The target is an RNA polymerase sigma-70 factor from Chitinophagaceae, possibly one domain of it: MEMQVSDFDQHTDKFLLQQLTHNDKAAFTAIYQRYWKSLFREAMNVLRSQKEAEDCVQELFVSLWNRRQHLPEIADLKAYMKTAVRYRCIDRIEREMILGGYLEDFTNYMEVHHSLPSVEEELYARELAANIDQLMDKMPGKMREVFRLSRLEQLTHREIAERLQISEETVKKQIYLALKILKSHLGGASLAIIIAATFIYK

The starting design is an 80-residue minibinder with three helices: MAGLSDRPVELARAAIIRVARSSPDPKADIRAAAEYAFERQADRLLAQARRSGDPEAVEQLRRRIDEFRAQFRRMLDEFL

Predicted structure:
Amino acid sequence: MEMQVSDFDQHTDKFLLQQLTHNDKAAFTAIYQRYWKSLFREAMNVLRSQKEAEDCVQELFVSLWNRRQHLPEIADLKAYMKTAVRYRCIDRIEREMILGGYLEDFTNYMEVHHSLPSVEEELYARELAANIDQLMDKMPGKMREVFRLSRLEQLTHREIAERLQISEETVKKQIYLALKILKSHLGGASLAIIIAATFIYK
Amino acid sequence: MAGLSDRPVELARAAIIRVARSSPDPKADIRAAAEYAFERQADRLLAQARRSGDPEAVEQLRRRIDEFRAQFRRMLDEFL
């Protein structure tokens, strides 16, 4: 007779969490099935993106499984997970608003306080982007990969650190060094450094 | 696409080039724009966190924003 996830439908959250500490995958699946919809709704209320809400809920459950031996005493599992998913969603909003809304506010400020760029200035900005790509090819391999993940895949320092199995401090150091290389090769113009820093650093 | 489009970055670069060529103090003007944009985003994040109704979450976010602001300003000092 095989044990099924439905065997846990009637059990308390406390019992399921206890079984989770014994690596019981059926107990884990039961917790997931019990709560994923309400957690997804919570994440959607914050993020307004189905893909990102799914990712946040998935990350929460992966974290729950990975830390199952070190969980604090949880009196109310539903409330605990709702709070955790909300914090994960807020962290994602931070990244998205800085990347998108920051540049919009920056550009609007510049347009209000200064004239619009000329066609020549827009063309130079595109050439600068190509120059940055060439400079990336000259970076040491680890530095290039960290910078590429930050710039092109828009990963946070924490996400890059997890992907590459290095510390966040190491990620920050590699990005800092990459920005110094860009500054030294782009003629002292703050342009490339400010653009890179405003959307890559965080 | 999965992330930011290239257009907002292109516009920001072009605006920086314009200021660098025309402003009597381009570093101050770029810093002013950068700090304005940072504080606009910080205000939006705090407003959204207040809607959660969790004062501890709001305070945690404020402290993280203060840390980000300090890092952001150090980077501006280094690279401007």

The site is largely helical. Binder helix 1 lies against target F106 and M110 and the stretch from H114 to A129. Helix 2 covers target Y102, D105, F106 and Y109, while helix 3 reaches target E94, Y176 and Y201. All structures and effects described here are a model's predictions, plausible but untested by experiment. Each candidate is made from, and compared with, the incumbent, the best design so far.

The first candidate is A14S, in helix 1, where the alanine rests against target P117 and E122. With A14S, predicted binding comes out far weaker than for the starting design. The model cannot place this binder reliably, so there are no new contacts to read. The spot may be too snug, or too sheltered from water, for an added hydroxyl.

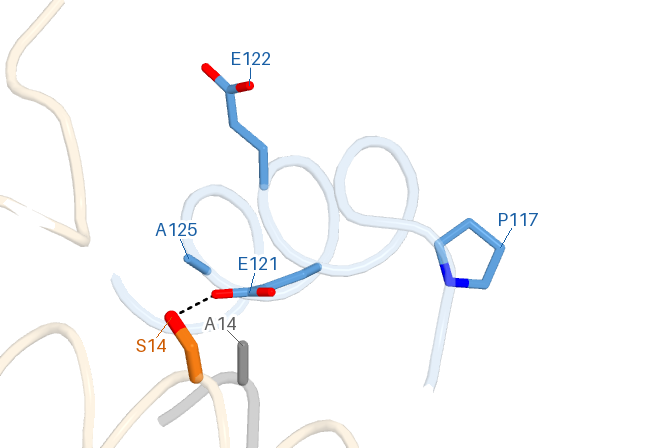
A14S, with the old side chain in gray, the new one in orange, and target P117, E121, E122 and A125 in blue. Here and below, any dashes link polar atoms that lie close in one sampled model; a bond that most other predictions lack is treated as absent in the text.

D29Y replaces a helix 2 aspartate that touches target H114. The mutation appears to impair predicted binding severely. No dependable complex emerges, and one possible reason is that the ring cannot fit beside the histidine.

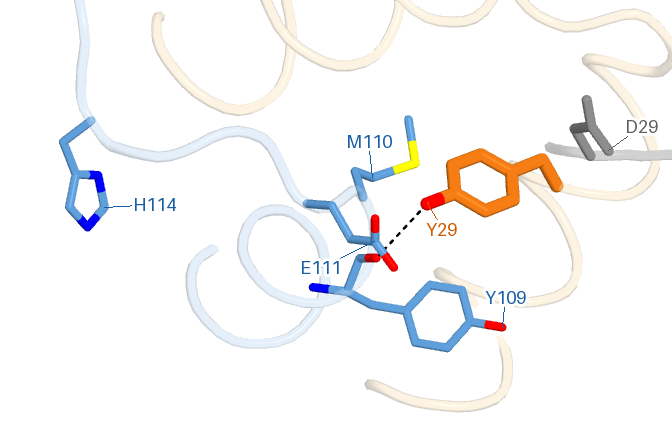
D29Y beside target Y109, M110 and H114.

Binder A20, in helix 1, has no steady partner on the target. When A20E is evaluated, the result is predicted to bind more tightly than the incumbent. The glutamate hydrogen-bonds to target S190, and salt bridges form from binder R21 to target E120 and from binder R40 to target D105, although binder A34 loses its backbone hydrogen bond to target Y102. The longer side chain probably helps by reaching a surface that alanine cannot. A20E is carried forward.

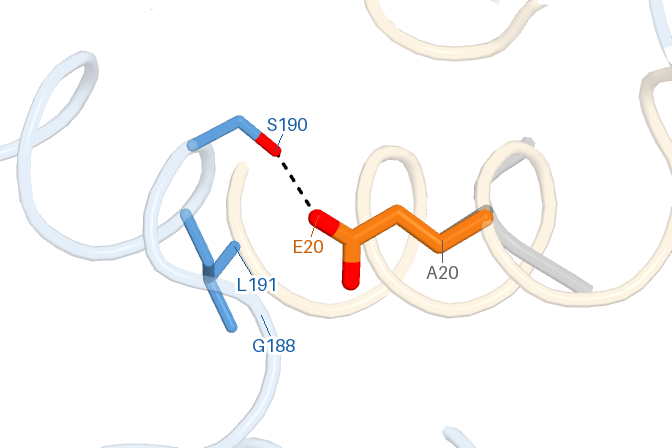
A20E with target G188, S190 and L191.

A37F enlarges a helix 2 alanine that sits against target Y102, D105 and F106. With A37F, modelled binding weakens sharply. The binder finds no convincing placement, which suggests that the helices approach too closely here to admit a phenyl ring.

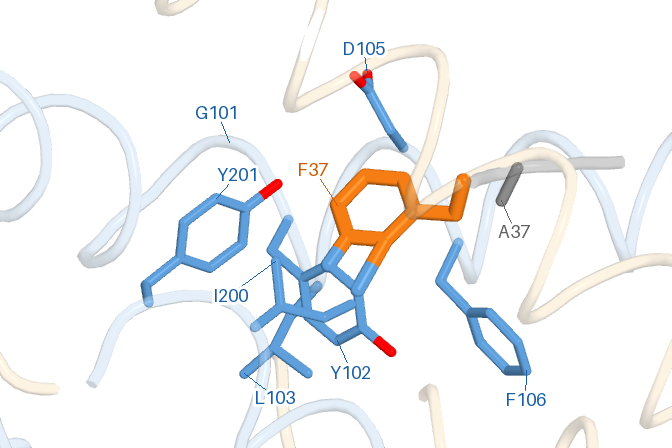
A37F among target Y102, D105 and F106.

One turn along, Q41R alters a glutamine that touches target Y102 and hydrogen-bonds to target D105 and the G101 backbone. Q41R seems to leave predicted affinity intact. Arginine bonds to the backbone of target E96 instead and lies along M97, G101 and Y102, apparently an even exchange. The incumbent stays.

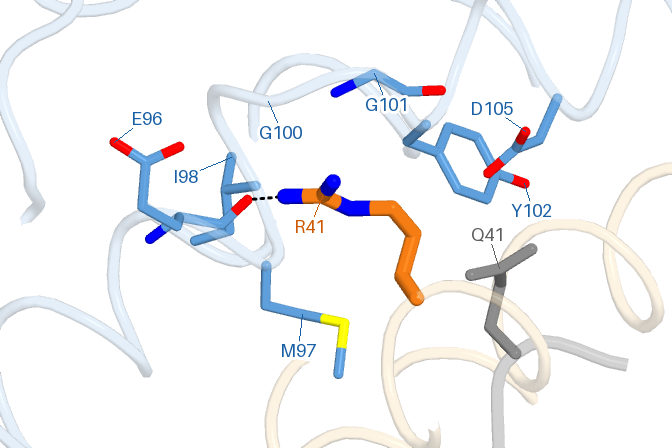
Q41R with target E96, M97, G101, Y102 and D105.

R13L changes a helix 1 arginine lying against target A125, L128 and L191. In the R13L variant, the computed interaction is strengthened. Leucine contacts target A125, A129 and L191, binder A34 regains its bond to target Y102, and binder Q48 picks up target V46 and I93. The patch around the leucine is nonpolar, so it likely prefers a side chain that covers it without burying a charge. The incumbent is now A20E+R13L.

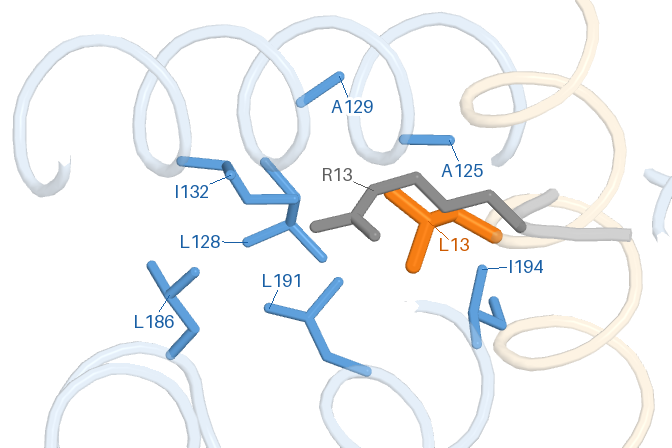
R13L with target A125, L128, A129 and L191.

R51I removes a helix 2 arginine that hydrogen-bonds with target N45 and V46 but lies near the like charge of target R48. With R51I, predicted binding comes out about equal to the incumbent's. Isoleucine makes no lasting contact, and binder Q48 and D54 lose contacts too. Relief of repulsion may offset these losses, or this region may contribute little. The mutation is not kept.

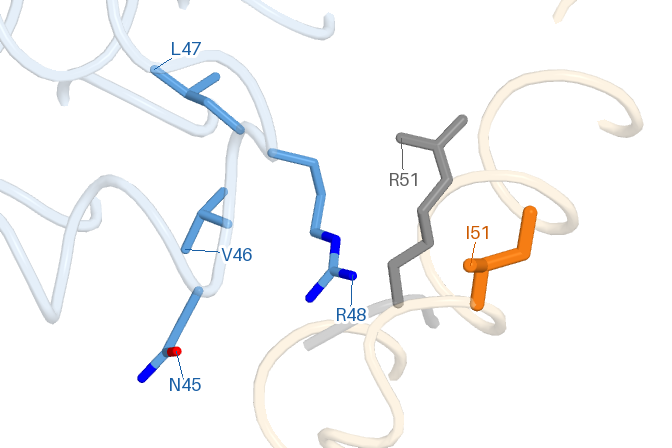
R51I near target N45, V46 and R48.

Early in helix 1, D6W replaces an aspartate that forms a salt bridge with target R151. It appears to have no real effect on modelled binding. Tryptophan spreads over target A129, I132, D133 and R151 and hydrogen-bonds to D133. The added surface perhaps only repays the lost ion pair, and the binder keeps D6.

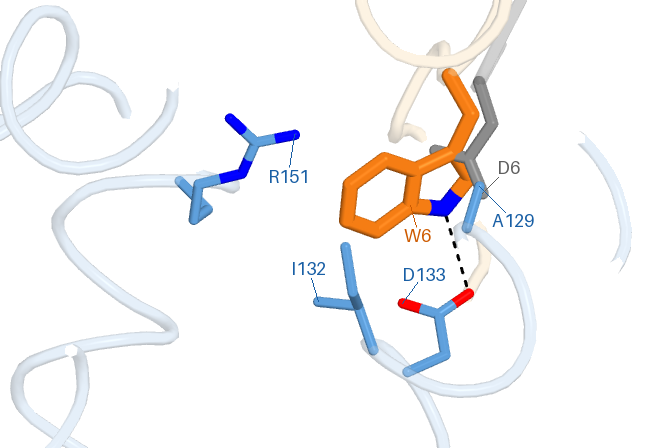
D6W with target A129, I132, D133 and R151.

In helix 3, binder R64 forms salt bridges with target D91 and E94. The candidate under evaluation is R64H, and it is predicted to bind about as tightly as the incumbent. Histidine gives up both bridges but touches and hydrogen-bonds to E94. Ion pairs often gain little once the cost of shedding water is paid, which may apply here. The incumbent is unchanged.

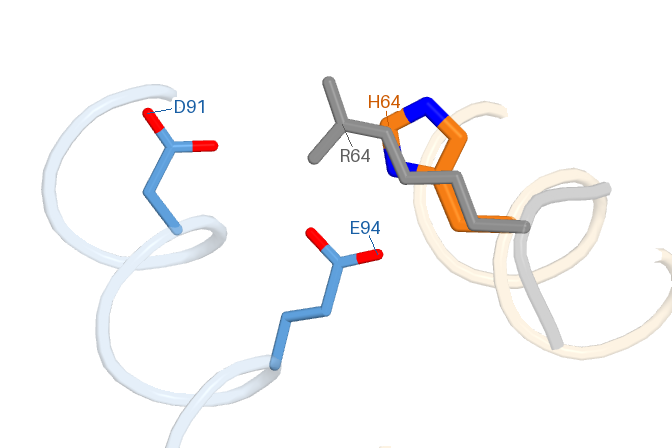
R64H facing target D91 and E94.

S52Y changes a helix 2 serine that touches target R86 and hydrogen-bonds to it through the backbone. With S52Y, computed binding holds steady. Tyrosine leans on target R48 instead. Binder Q48 and R51 lose hydrogen bonds while binder F79 gains one to target K183, so the changes may cancel. Serine is retained.

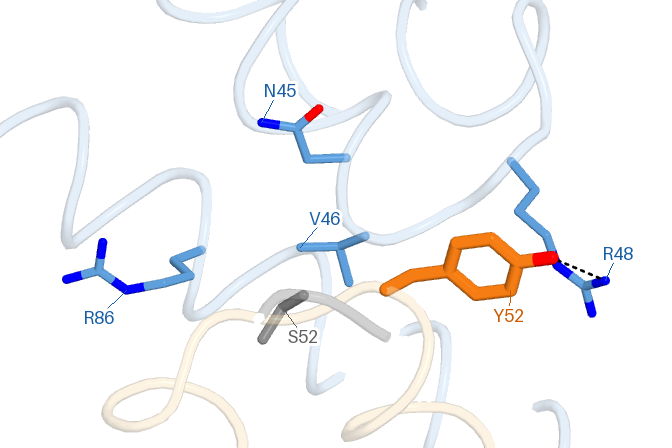
S52Y with target N45, V46, R48 and R86.

Q48Y, also in helix 2, replaces a glutamine that touches target I93 and bonds to the backbone of target V46. The mutation seems to leave expected affinity where it was. The ring lies on target I93 and M97, plausibly making up for the missing hydrogen bond and other lost contacts nearby. It is not adopted.

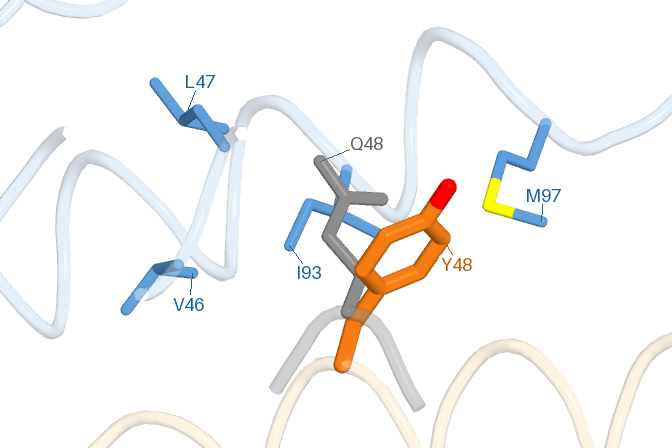
Q48Y with target V46, I93 and M97.

S52F returns to the binder serine beside target R86. In this variant, the modelled interaction is preserved. Phenylalanine meets target V46, R86 and C89, without the backbone hydrogen bond. Since serine and both aromatic residues fare alike, the position probably matters little, and the incumbent stands.

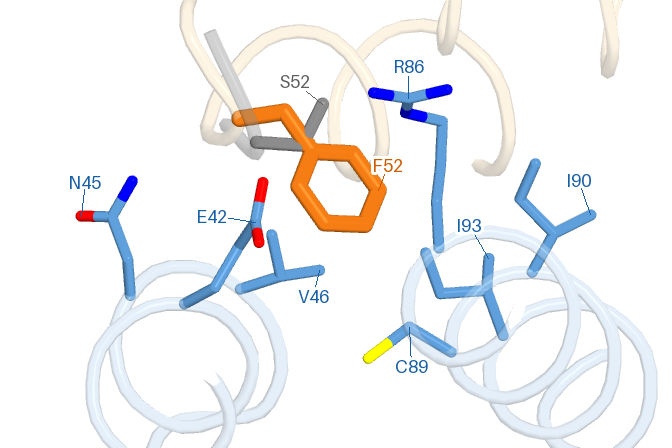
S52F with target V46, R86 and C89.

A33L enlarges a helix 2 alanine nestled among target F106, Y109 and M110. With A33L, predicted binding comes out far weaker than for the incumbent. Leucine keeps F106 and Y109 but loses M110. Binder I16 and I30 also part from target F106, and binder A32 from target Y109. The extra bulk likely props the helices apart, spoiling the packing of its neighbors.

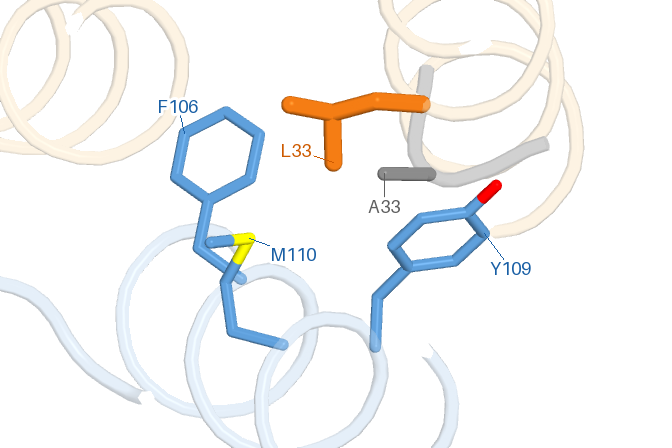
A33L among target F106, Y109 and M110.

M75Y exchanges a helix 3 methionine that contacts target A196 and I200 in the incumbent. It appears to make no difference to computed binding. Tyrosine settles against target L179, seemingly trading one nonpolar contact surface for another of similar worth. Methionine stays.

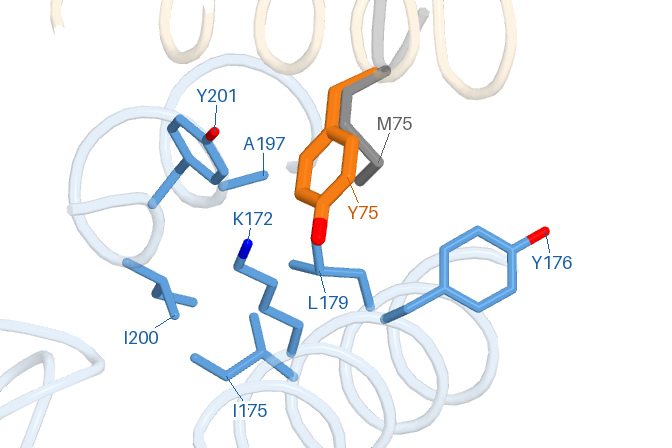
M75Y with target Y176, L179 and I200.

Binder F68, in helix 3, touches target E94, M97, Y201 and K202. The mutation evaluated is F68D, and the resulting binder is predicted to be tighter than the incumbent. Aspartate retains only Y201, and the binder shifts on the target. Binder I16, I30 and F72 gain contacts with target I193, A189 and A196, respectively, while binder Q48 and R51 lose hydrogen bonds around target N45 and V46. The aspartate's own contacts do not explain the gain; removing the ring may let the binder seat better on that nonpolar helix. F68D joins the incumbent.

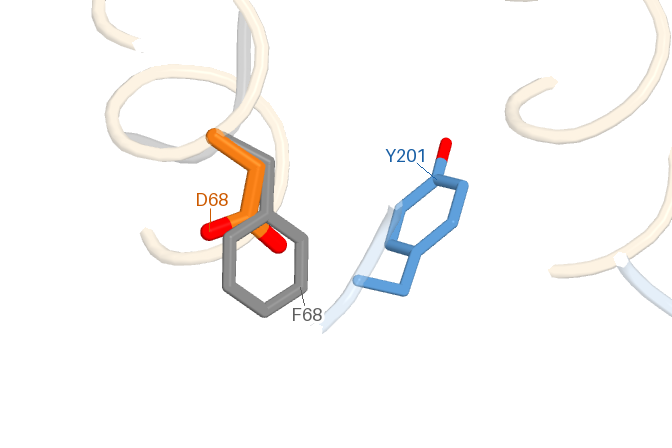
F68D beside target Y201, with the old binder superimposed on the new pose.

V19W replaces a helix 1 valine lying against target M110 and H114. With V19W, predicted binding weakens. Tryptophan keeps both partners, adds target F106 and hydrogen-bonds to H114, but binder R18, A33 and F72 lose their contacts with target L116, M110 and I200, respectively. The large ring seems to gain its own contacts at the expense of the surrounding fit, and valine is retained.

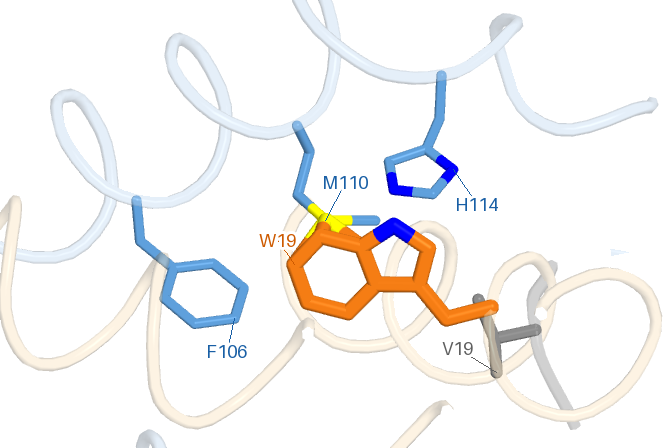
V19W with target F106, M110 and H114.

The best design of the series is R13L+A20E+F68D, predicted to bind far better than the starting design: MAGLSDRPVELALAAIIRVERSSPDPKADIRAAAEYAFERQADRLLAQARRSGDPEAVEQLRRRIDEDRAQFRRMLDEFL

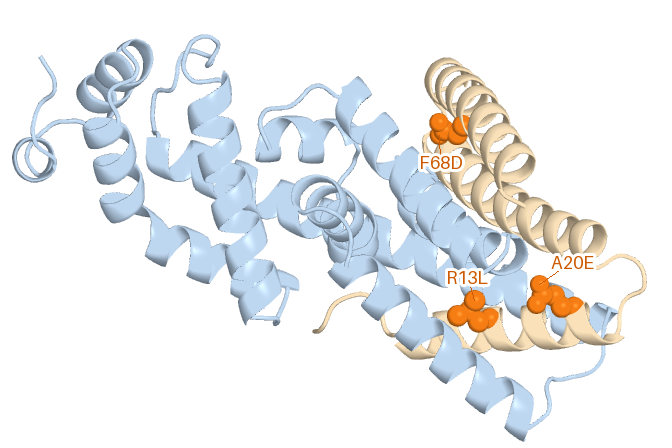
The final complex, with the target in pale blue, the binder in pale orange, and the side chains from R13L+A20E+F68D as orange spheres.

The predictions favor a binder that fits closely against the target's nonpolar helical faces. Binder A33 and A37 meet the face bearing target Y102, F106, Y109 and M110, and binder A14 meets target P117 and E122. All three are best left as alanine, since the larger replacement tried at each, even serine at 14, carries a heavy predicted cost. Beside target H114, binder V19 and D29 are preferred to the large aromatics tried there.

The model also favors leucine over arginine at binder position 13, facing target A125 and A129, glutamate at 20, and aspartate over phenylalanine at 68. In the final complex, binder E20 touches target A189 and no longer bonds to S190, so its reach may matter more than that particular bond. Hydrophobic binder residues I16, I30, F72, M75 and F79 cover the target stretch from A189 to I200, while binder E10, R18, R21 and R44 pair with opposite charges on the target.

The mutations tried at binder positions 6, 41, 48, 51, 52, 64 and 75 make little predicted difference. What the predictions chiefly warn against is added bulk where the two proteins already fit closely, even when the new side chain makes more contacts of its own.